An isoleucine near the end of a target helix sat at the heart of this site, with side chains from two binder helices gathered around it. The target was a polysaccharide biosynthesis domain-containing protein from Spirurina, possibly a single domain of it, and the partner was a 71-residue minibinder. Every structure and binding outcome here was predicted by computer, and none was measured.

Target sequence: MTKPGKSSFVAVESVSYEVAEYNNDPSFEIAWAVKAAERANIHMSLLLICNTKELTIHKKFSVIYDKFREIFPEMNVEKVTEIELKGENNQQWFIFCEYFKEVEDYNIATIMRIRVDGAYIESNTIIVPKIIFLAVKVARNKEGLNENCKKSFKMDYERIRREGEYLLEVAKYCCTVLFIVRA

Starting binder: IEELLEELREIIEKLKTASGPERPVYKKEAEKIIQKIYKAIENEDFSEEEEEEFEQELLSLFDEYLDVENQ

In silico complex, binder last:
């Protein structure tokens, strides 16, 4: 394994995730990165356009949120790094993910923002299983963090958006990190 | 979901020419439609091809909406 990259790099050894149809084929890496960038772009747009407290009303998010806070009653979700995803929380995250293993693609590799107050940029991204992404997303929405930080990450997004195809480059970076860790 | 995407497109067109008092109404309608679309995409078992098609159209509409809102 080559030297780890920036602080946004996460080798989540205790939390398994799956890259659909992954292997060493560069075409799969590119396909994953393109799709990840599209989903990150959609998510950022929803956060900018909608009242974020209303994005998580559906019953499935309530179940995910209630279970998340049952297992992690005090975890701060304003910033979620390797500290929150590894080490002392390994067993708790395993239990959480196993509870939702029947959710389709629950463990597929997903790009998440590290800090709620920033945009999807290389220094503010981490790869997590889909179910962990959903838990943090719903907590950030229900607890008002996304709405309270919208002005901050909107400014970040507007500046970076004018600088070109930044989300695809972020996703390509994350893809490189993901496949280096697995190789 | 096609109907929802068309409704969103129509609201965006109305927003382009909306007066000051009309903008909040159309913005709120757009937000409701967007939430419905998002829930449909996330909650239903679409094929990868169907999801990609909807996401591409949605991204285009989002870009257009954000440009109009920033006027």
């Amino acid at each position: 394994m080559t030297k780890p990259g920036k602080s946004s790099f996460v080798a989540v050894e205790s939390v398994s995730y799956e890259v659909a149809e992954y292997n060493n084929d560069p075409s799969f890496e590119i396909a994953w990165a393109v799709k990840a960038a599209e989903r990150a772009n959609i998510h950022m747009s929803l956060l900018l356009i909608c009242n974020t407290k209303e994005l998580t009303i559906h019953k499935k998010f309530s179940v995910i949120y209630d279970k998340f806070r049952e297992i992690f009653p005090e975890m701060n979700v304003e910033k979620v790094t390797e500290i929150e995803l590894k080490g002392e929380n390994n067993q708790q995250w395993f239990i959480f993910c196993e509870y939702f293993k029947e959710v389709e693609d629950y463990n597929i590799a997903t790009i998440m923002r590290i800090r709620v107050d920033g945009a999807y940029i290389e220094s503010n991204t981490i790869i997590v299983p889909k179910i962990i992404f959903l838990a943090v997303k719903v907590a950030r929405n229900k607890e008002g963090l996304n709405e309270n930080c919208k002005k901050s990450f909107k400014m970040d997004y507007e500046r970076i958006r004018r600088e070109g195809e930044y989300l695809l480059e972020v996703a390509k970076y994350c893809c490189t990190v993901l496949f280096i860790v697995r190789a | 979901i096609e109907e929802l995407l068309e409704e969103l497109r129509e609201i965006i067109e109305k927003l382009k020419t909306a007066s000051g008092p009309e903008r909040p109404v159309y913005k709120k309608e757009a937000e409701k439609i967007i939430q419905k679309i998002y829930k449909a995409i996330e909650n239903e078992d679409f094929s990868e091809e169907e999801e990609e098609e909807f996401e591409q159209e949605l991204l285009s509409l989002f870009d257009e909406y954000l440009d109009v809102e920033n006027q």

That isoleucine, the target's Ile49, formed a nonpolar strip with Ile42 and Leu46, flanked by charged residues such as Lys35, Glu38, Arg39 and Arg161. The binder's second and third helices lay against this surface. Each mutant was made from the running best and compared with it.

The first mutant combined Glu51Tyr and Phe62Val. The binder's Glu51 had formed a salt bridge with the target's Arg39, while Phe62 had rested on Ser45, Leu46 and Ile49. Once both swaps were introduced, the binder became a weaker one in the prediction. Tyr51 only grazed Arg39, and the short Val62 no longer reached Leu46. Either loss could have been responsible, and neither swap was kept.

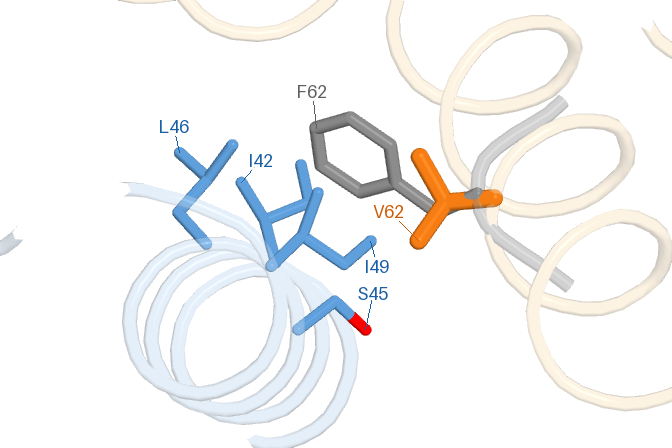
Phe62Val beside the target's Ile42, Ser45, Leu46 and Ile49, with the old side chain in gray, the new one in orange and target residues in blue. Each close-up shows one of several predicted models, with close polar atoms joined by dashes; the discussion ignores those that don't recur across predictions.

Phe62Trp put a larger ring on the same patch of target Ser45, Leu46 and Ile49. The modelled interface after this swap was plausibly less stable. Trp62 hydrogen-bonded to the target's Ser45 and Tyr157 but lost Leu46, and the binder shifted its position. The bulkier ring probably could not settle where phenylalanine had, and new hydrogen bonds did not compensate.

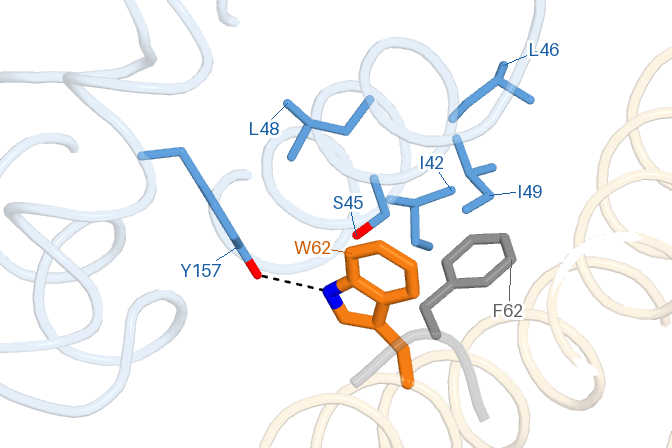
Phe62Trp with the target's Ile42, Ser45, Leu46, Leu48, Ile49 and Tyr157.

Tyr65Trp enlarged another third-helix aromatic, which had leaned on the target's Ile49. It was expected to weaken binding. Trp65 still touched Ile49, but its binder neighbor Leu66 no longer did, suggesting that the extra bulk disturbed the packing around that shared isoleucine.

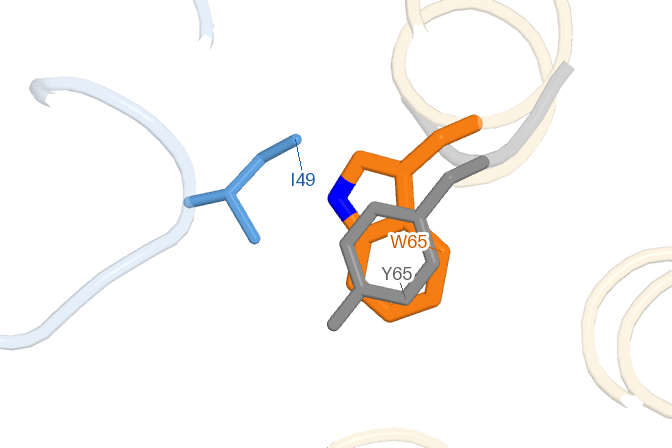
Tyr65Trp next to the target's Ile49.

Tyr38Phe removed a hydroxyl from the second helix, where the tyrosine had contacted the target's Leu46 and hydrogen-bonded to Lys137. With it in place, the binder was predicted to be neither tighter nor weaker. Phe38 gave up the hydrogen bond but lay against both Ile42 and Leu46, so the hydroxyl was apparently dispensable or offset by the added packing. The running best kept its tyrosine.

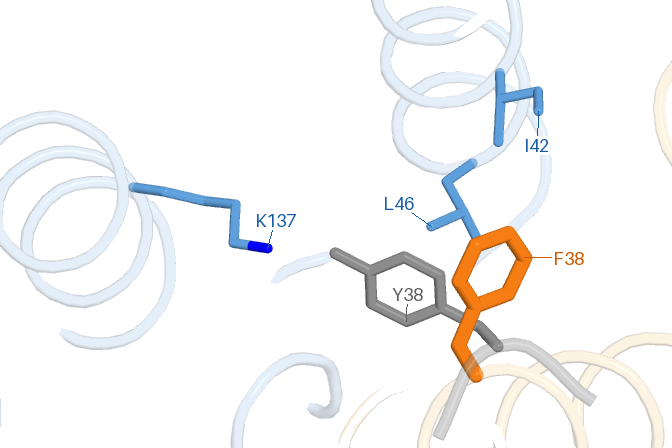
Tyr38Phe among the target's Ile42, Leu46 and Lys137.

Asn43His changed a second-helix residue that had rested against His58 in a target loop. The computed interface was plausibly as stable as before. His43 made the same contact, so the ring seemed to offer nothing the amide lacked, and the swap was left behind.

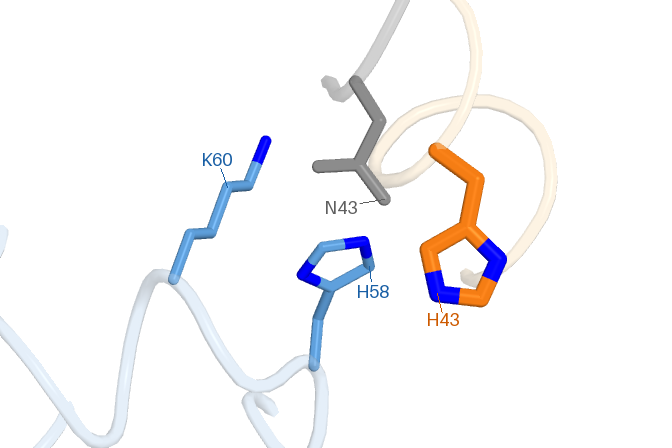
Asn43His near the target's His58 and Lys60.

Asn43Glu placed a negative charge at that same contact with the target's His58. It was expected to leave binding as it was. Glu43 still met His58 but formed no salt bridge with nearby Lys60. The position appeared tolerant of different polar side chains, and Asn43 stayed.

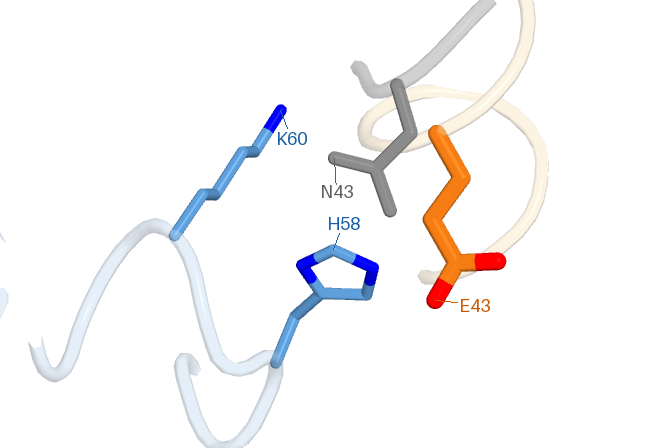
Asn43Glu alongside the target's His58 and Lys60.

Asp67Ile replaced a third-helix aspartate that had formed a salt bridge with the target's Arg161. The predicted result was neither a tighter nor a weaker binder. Ile67 found no lasting partner on the target, implying that the bridge had contributed little, as is common for ion pairs exposed to water. The swap was not kept.

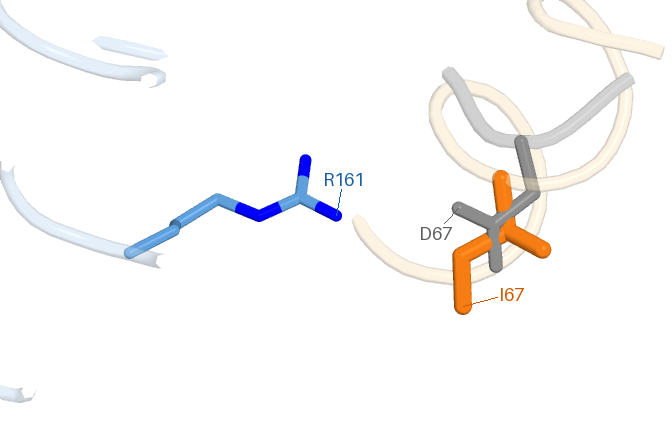
Asp67Ile opposite the target's Arg161.

Glu31Val altered a second-helix residue that had lain against the target's Ile49 and Cys50. The modelled interface afterward was plausibly more stable, and this mutant became the running best. Val31 only brushed Ile49, and a few contacts elsewhere disappeared, so added packing did not explain the gain. One possibility is that removing a charge from beside nonpolar residues spared the cost of stripping away its water.

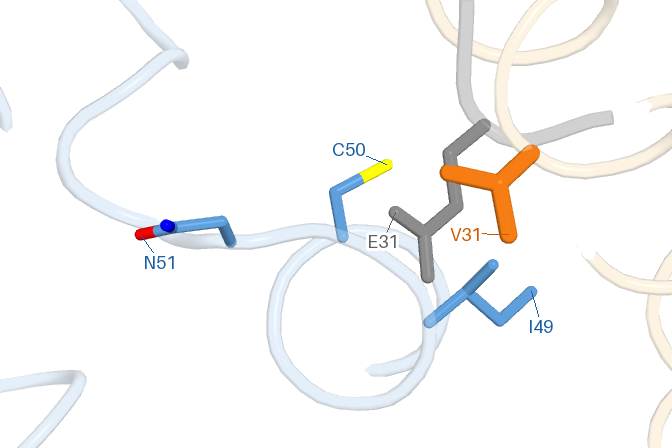
Glu31Val by the target's Ile49, Cys50 and Asn51.

Glu42Phe came next. In the running best, the binder's Glu42 had held the target's Lys60 through a salt bridge and a backbone hydrogen bond, and had touched Phe61. The swap was expected to weaken binding greatly. No reliable bound arrangement emerged, so there were no new contacts to read. Losing the charge, forcing in a rigid ring, or both may have upset this edge of the interface.

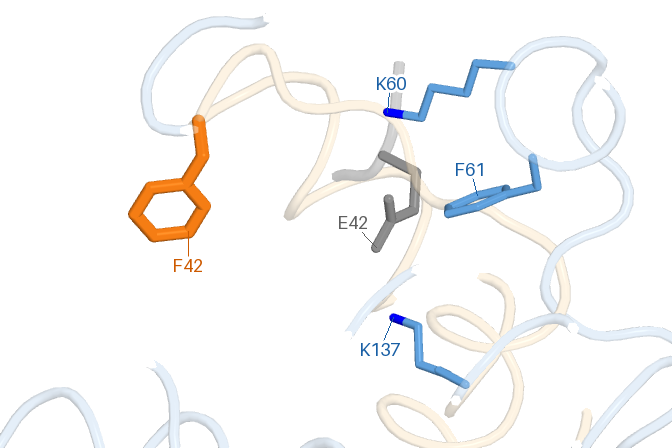
Glu42Phe, laid onto the earlier design's pose, with the target's Lys60, Phe61 and Lys137.

Asp63Ile removed the other third-helix aspartate paired with the target's Arg161. Once it was introduced, the binder became a tighter one in the prediction, and the swap joined Val31 in the running best. Ile63 made only glancing contact with Ser45, Tyr157 and Arg161. Elsewhere, the binder's Tyr38 and Glu42 gained hydrogen bonds to the backbone of the target's Thr56. The benefit may have come from shedding a charge near the nonpolar core or from a subtle reseating, but the contacts did not settle which.

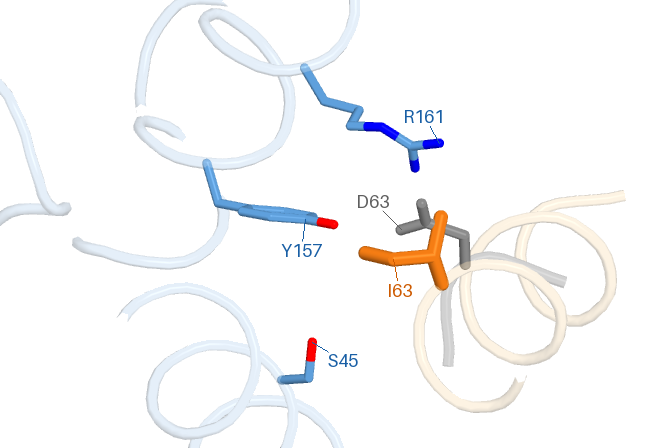
Asp63Ile with the target's Ser45, Tyr157 and Arg161.

Phe62Ile changed a binder ring that by now spanned the target's Ile42, Ser45, Leu46 and Ile49. The computed interface was plausibly far less stable. Ile62 retained only Ser45, abandoning the whole nonpolar strip. Being hydrophobic was evidently not enough: a short side chain that branches near the backbone probably lacked the reach.

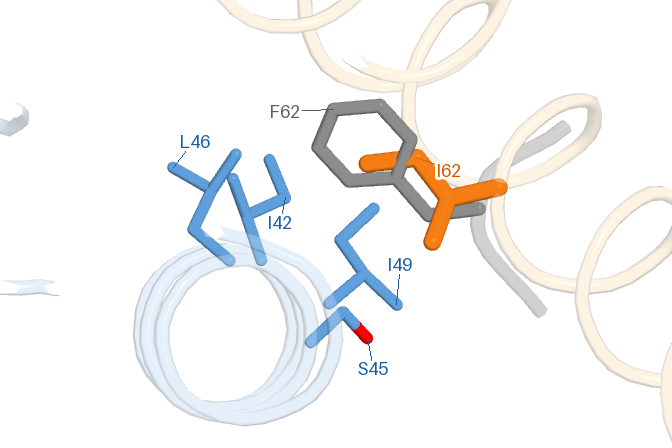
Phe62Ile facing the target's Ile42, Ser45, Leu46 and Ile49.

Glu52Asp shortened a third-helix acid that had rested against the target's Lys35. It was expected to leave binding essentially unchanged. Asp52 kept that contact and formed salt bridges with both Lys35 and Arg39. Again, ion pairs at the rim seemed to count for little, and Glu52 remained.

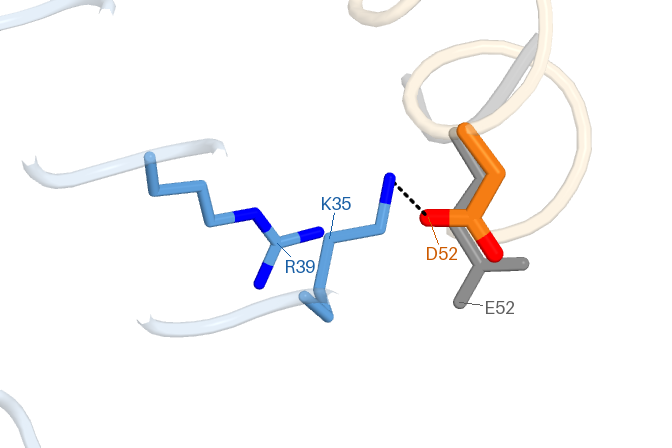
Glu52Asp near the target's Lys35 and Arg39.

Phe62Met and Leu66Tyr arrived together. The binder's Phe62 had covered the target's Ile42, Ser45, Leu46 and Ile49, while Leu66, a turn along the helix, had touched Ser45, Leu48, Ile49 and Tyr157. With both introduced, the binder was predicted to be tighter, and the pair entered the running best. Met62 preserved all of the ring's contacts, probably because its long, flexible chain could follow the surface. Tyr66 left Ser45 and Ile49, kept Leu48 and Tyr157, and extended to Lys154 and Glu158, hydrogen-bonding to the latter. That wider reach was a plausible source of the gain, though neither swap was tested alone.

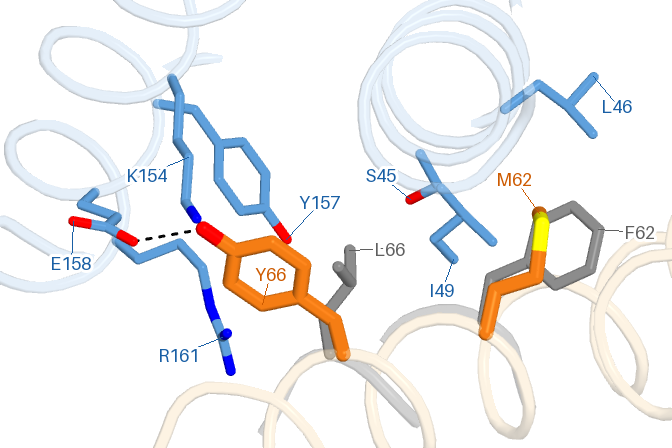
Leu66Tyr and Phe62Met with the target's Ser45, Leu46, Ile49, Lys154, Tyr157, Glu158 and Arg161.

Another mutant paired Glu29Lys with Gln56Arg. The binder's Glu29 had made no persistent target contact, whereas Gln56 had lain against the target's Glu38 and hydrogen-bonded to it. The modelled interface was plausibly as stable as before. Lys29 stayed clear of the target, and Arg56 formed a salt bridge with Glu38, apparently trading one polar interaction for another of similar worth. Neither was carried forward.

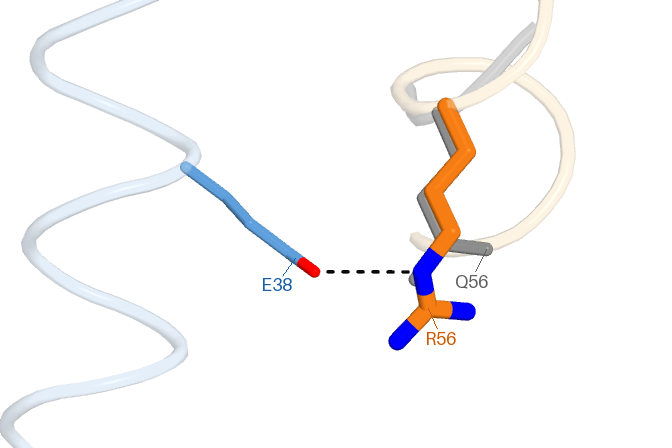
Gln56Arg beside the target's Glu38.

Met62Gln substituted a polar side chain of similar length for the binder methionine that had covered the target's Ile42, Ser45, Leu46 and Ile49. It was expected to weaken binding sharply. Gln62 held Ser45 and Ile49 but lost Ile42 and Leu46. Length alone did not suffice, presumably because an amide is costly to bury against nonpolar side chains.

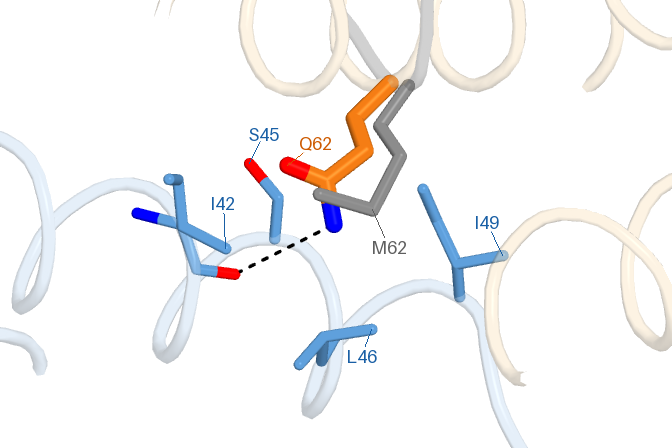
Met62Gln against the target's Ile42, Ser45, Leu46 and Ile49.

Lys39Tyr changed a second-helix residue that had no consistent contact with the target. Once it was introduced, the predicted binding was neither tighter nor weaker. Tyr39 settled against the target's Thr56, Ile57 and Lys59, while the binder's Asn43 exchanged its hydrogen bond to Lys60 for one to the backbone of Lys59. Covering more of this loop seemed to bring no net benefit, and Lys39 stayed.

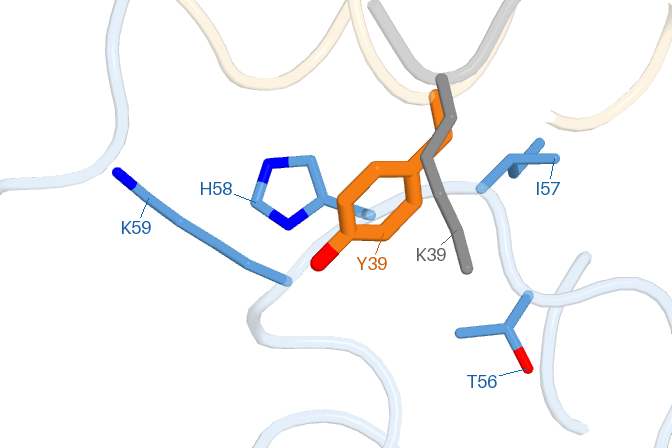
Lys39Tyr along the target's Thr56, Ile57, His58 and Lys59.

Val25Gln lay earlier in the second helix, where the valine had not engaged the target. The computed interface was plausibly just as stable afterward. Gln25 also stayed out of contact, which likely explained the indifference, and the swap was not retained.

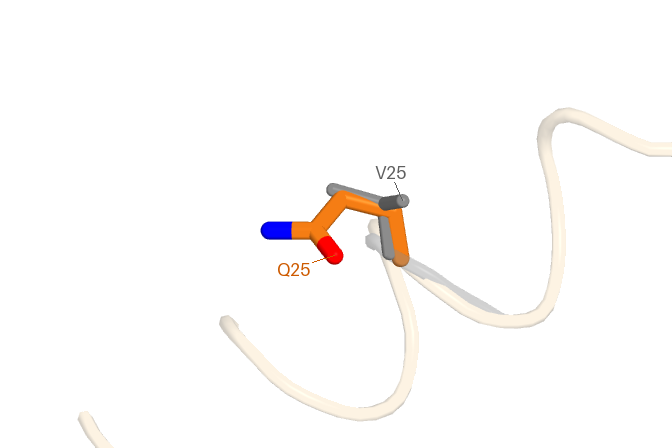
Val25Gln, with no target residue close enough to be drawn.

Glu55Arg was combined with Tyr66Phe. The binder's Glu55 had leaned on the target's Ile42, and Tyr66 had contacted Leu48, Lys154, Tyr157 and Glu158, with a hydrogen bond to Glu158. The pair was expected to weaken binding, and was dropped. Arg55 touched Glu38 and Ile42 but brought its positive charge close to the target's Arg39. Phe66 kept the ring's packing without the hydrogen bond. Repulsion, the missing hydroxyl or both could have accounted for the decline.

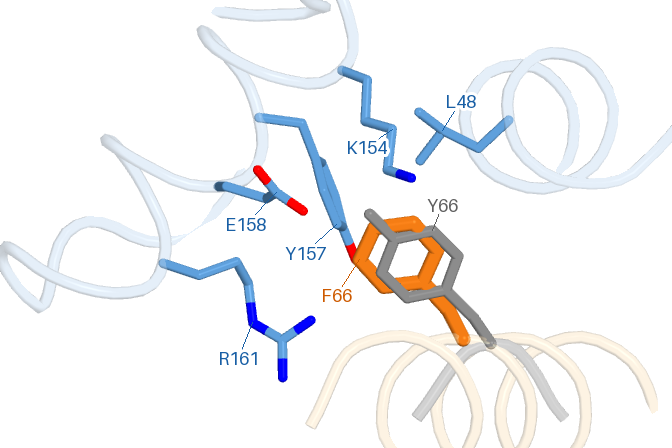
Tyr66Phe with the target's Leu48, Lys154, Tyr157, Glu158 and Arg161.

The best design overall carried Glu31Val, Phe62Met, Asp63Ile and Leu66Tyr. It was predicted to bind far better than the starting binder, and its interface was modelled with confidence.

Final binder: IEELLEELREIIEKLKTASGPERPVYKKEAVKIIQKIYKAIENEDFSEEEEEEFEQELLSLMIEYYDVENQ

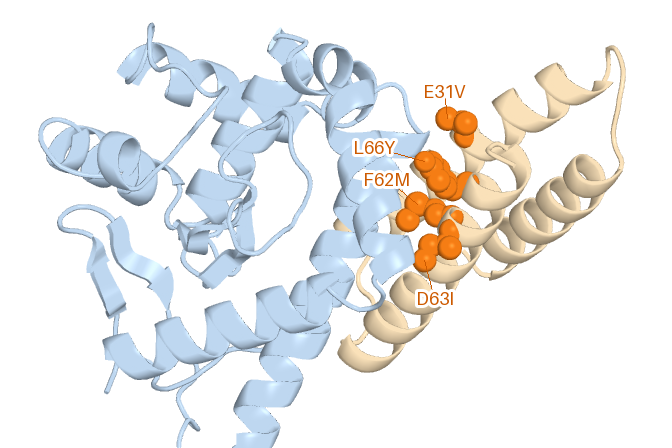
The whole final complex, with the target in pale blue, the binder in pale orange and the side chains that differ from the start as orange spheres.

For this target, the predictions favored close coverage of the strip formed by Ile42, Leu46 and Ile49, supplied by the binder's Ile34, Tyr38, Leu59, Met62 and Tyr65. Binder position 62 was especially demanding and called for a nonpolar side chain with reach, either phenylalanine or, alongside Tyr66, methionine. Every mutant with a short branched, oversized or polar residue there lost the target's Leu46 and fared worse. Tyrosine suited binder position 66, where it could pack on the target's Leu48 and Tyr157 and hydrogen-bond to Glu158, although the value of its hydroxyl was never isolated.

Around that core, the predictions favored valine and isoleucine over acids at binder positions 31 and 63, and glutamate over phenylalanine at 42, beside the target's Lys60 and Phe61. They argued against tryptophan at binder position 65 and, less certainly, against a positive charge at 55 near the target's Arg39. Added salt bridges at the rim and extra loop contacts brought no predicted gain, so the best prospects lay in a well-fitted nonpolar core with few charges pressed against it.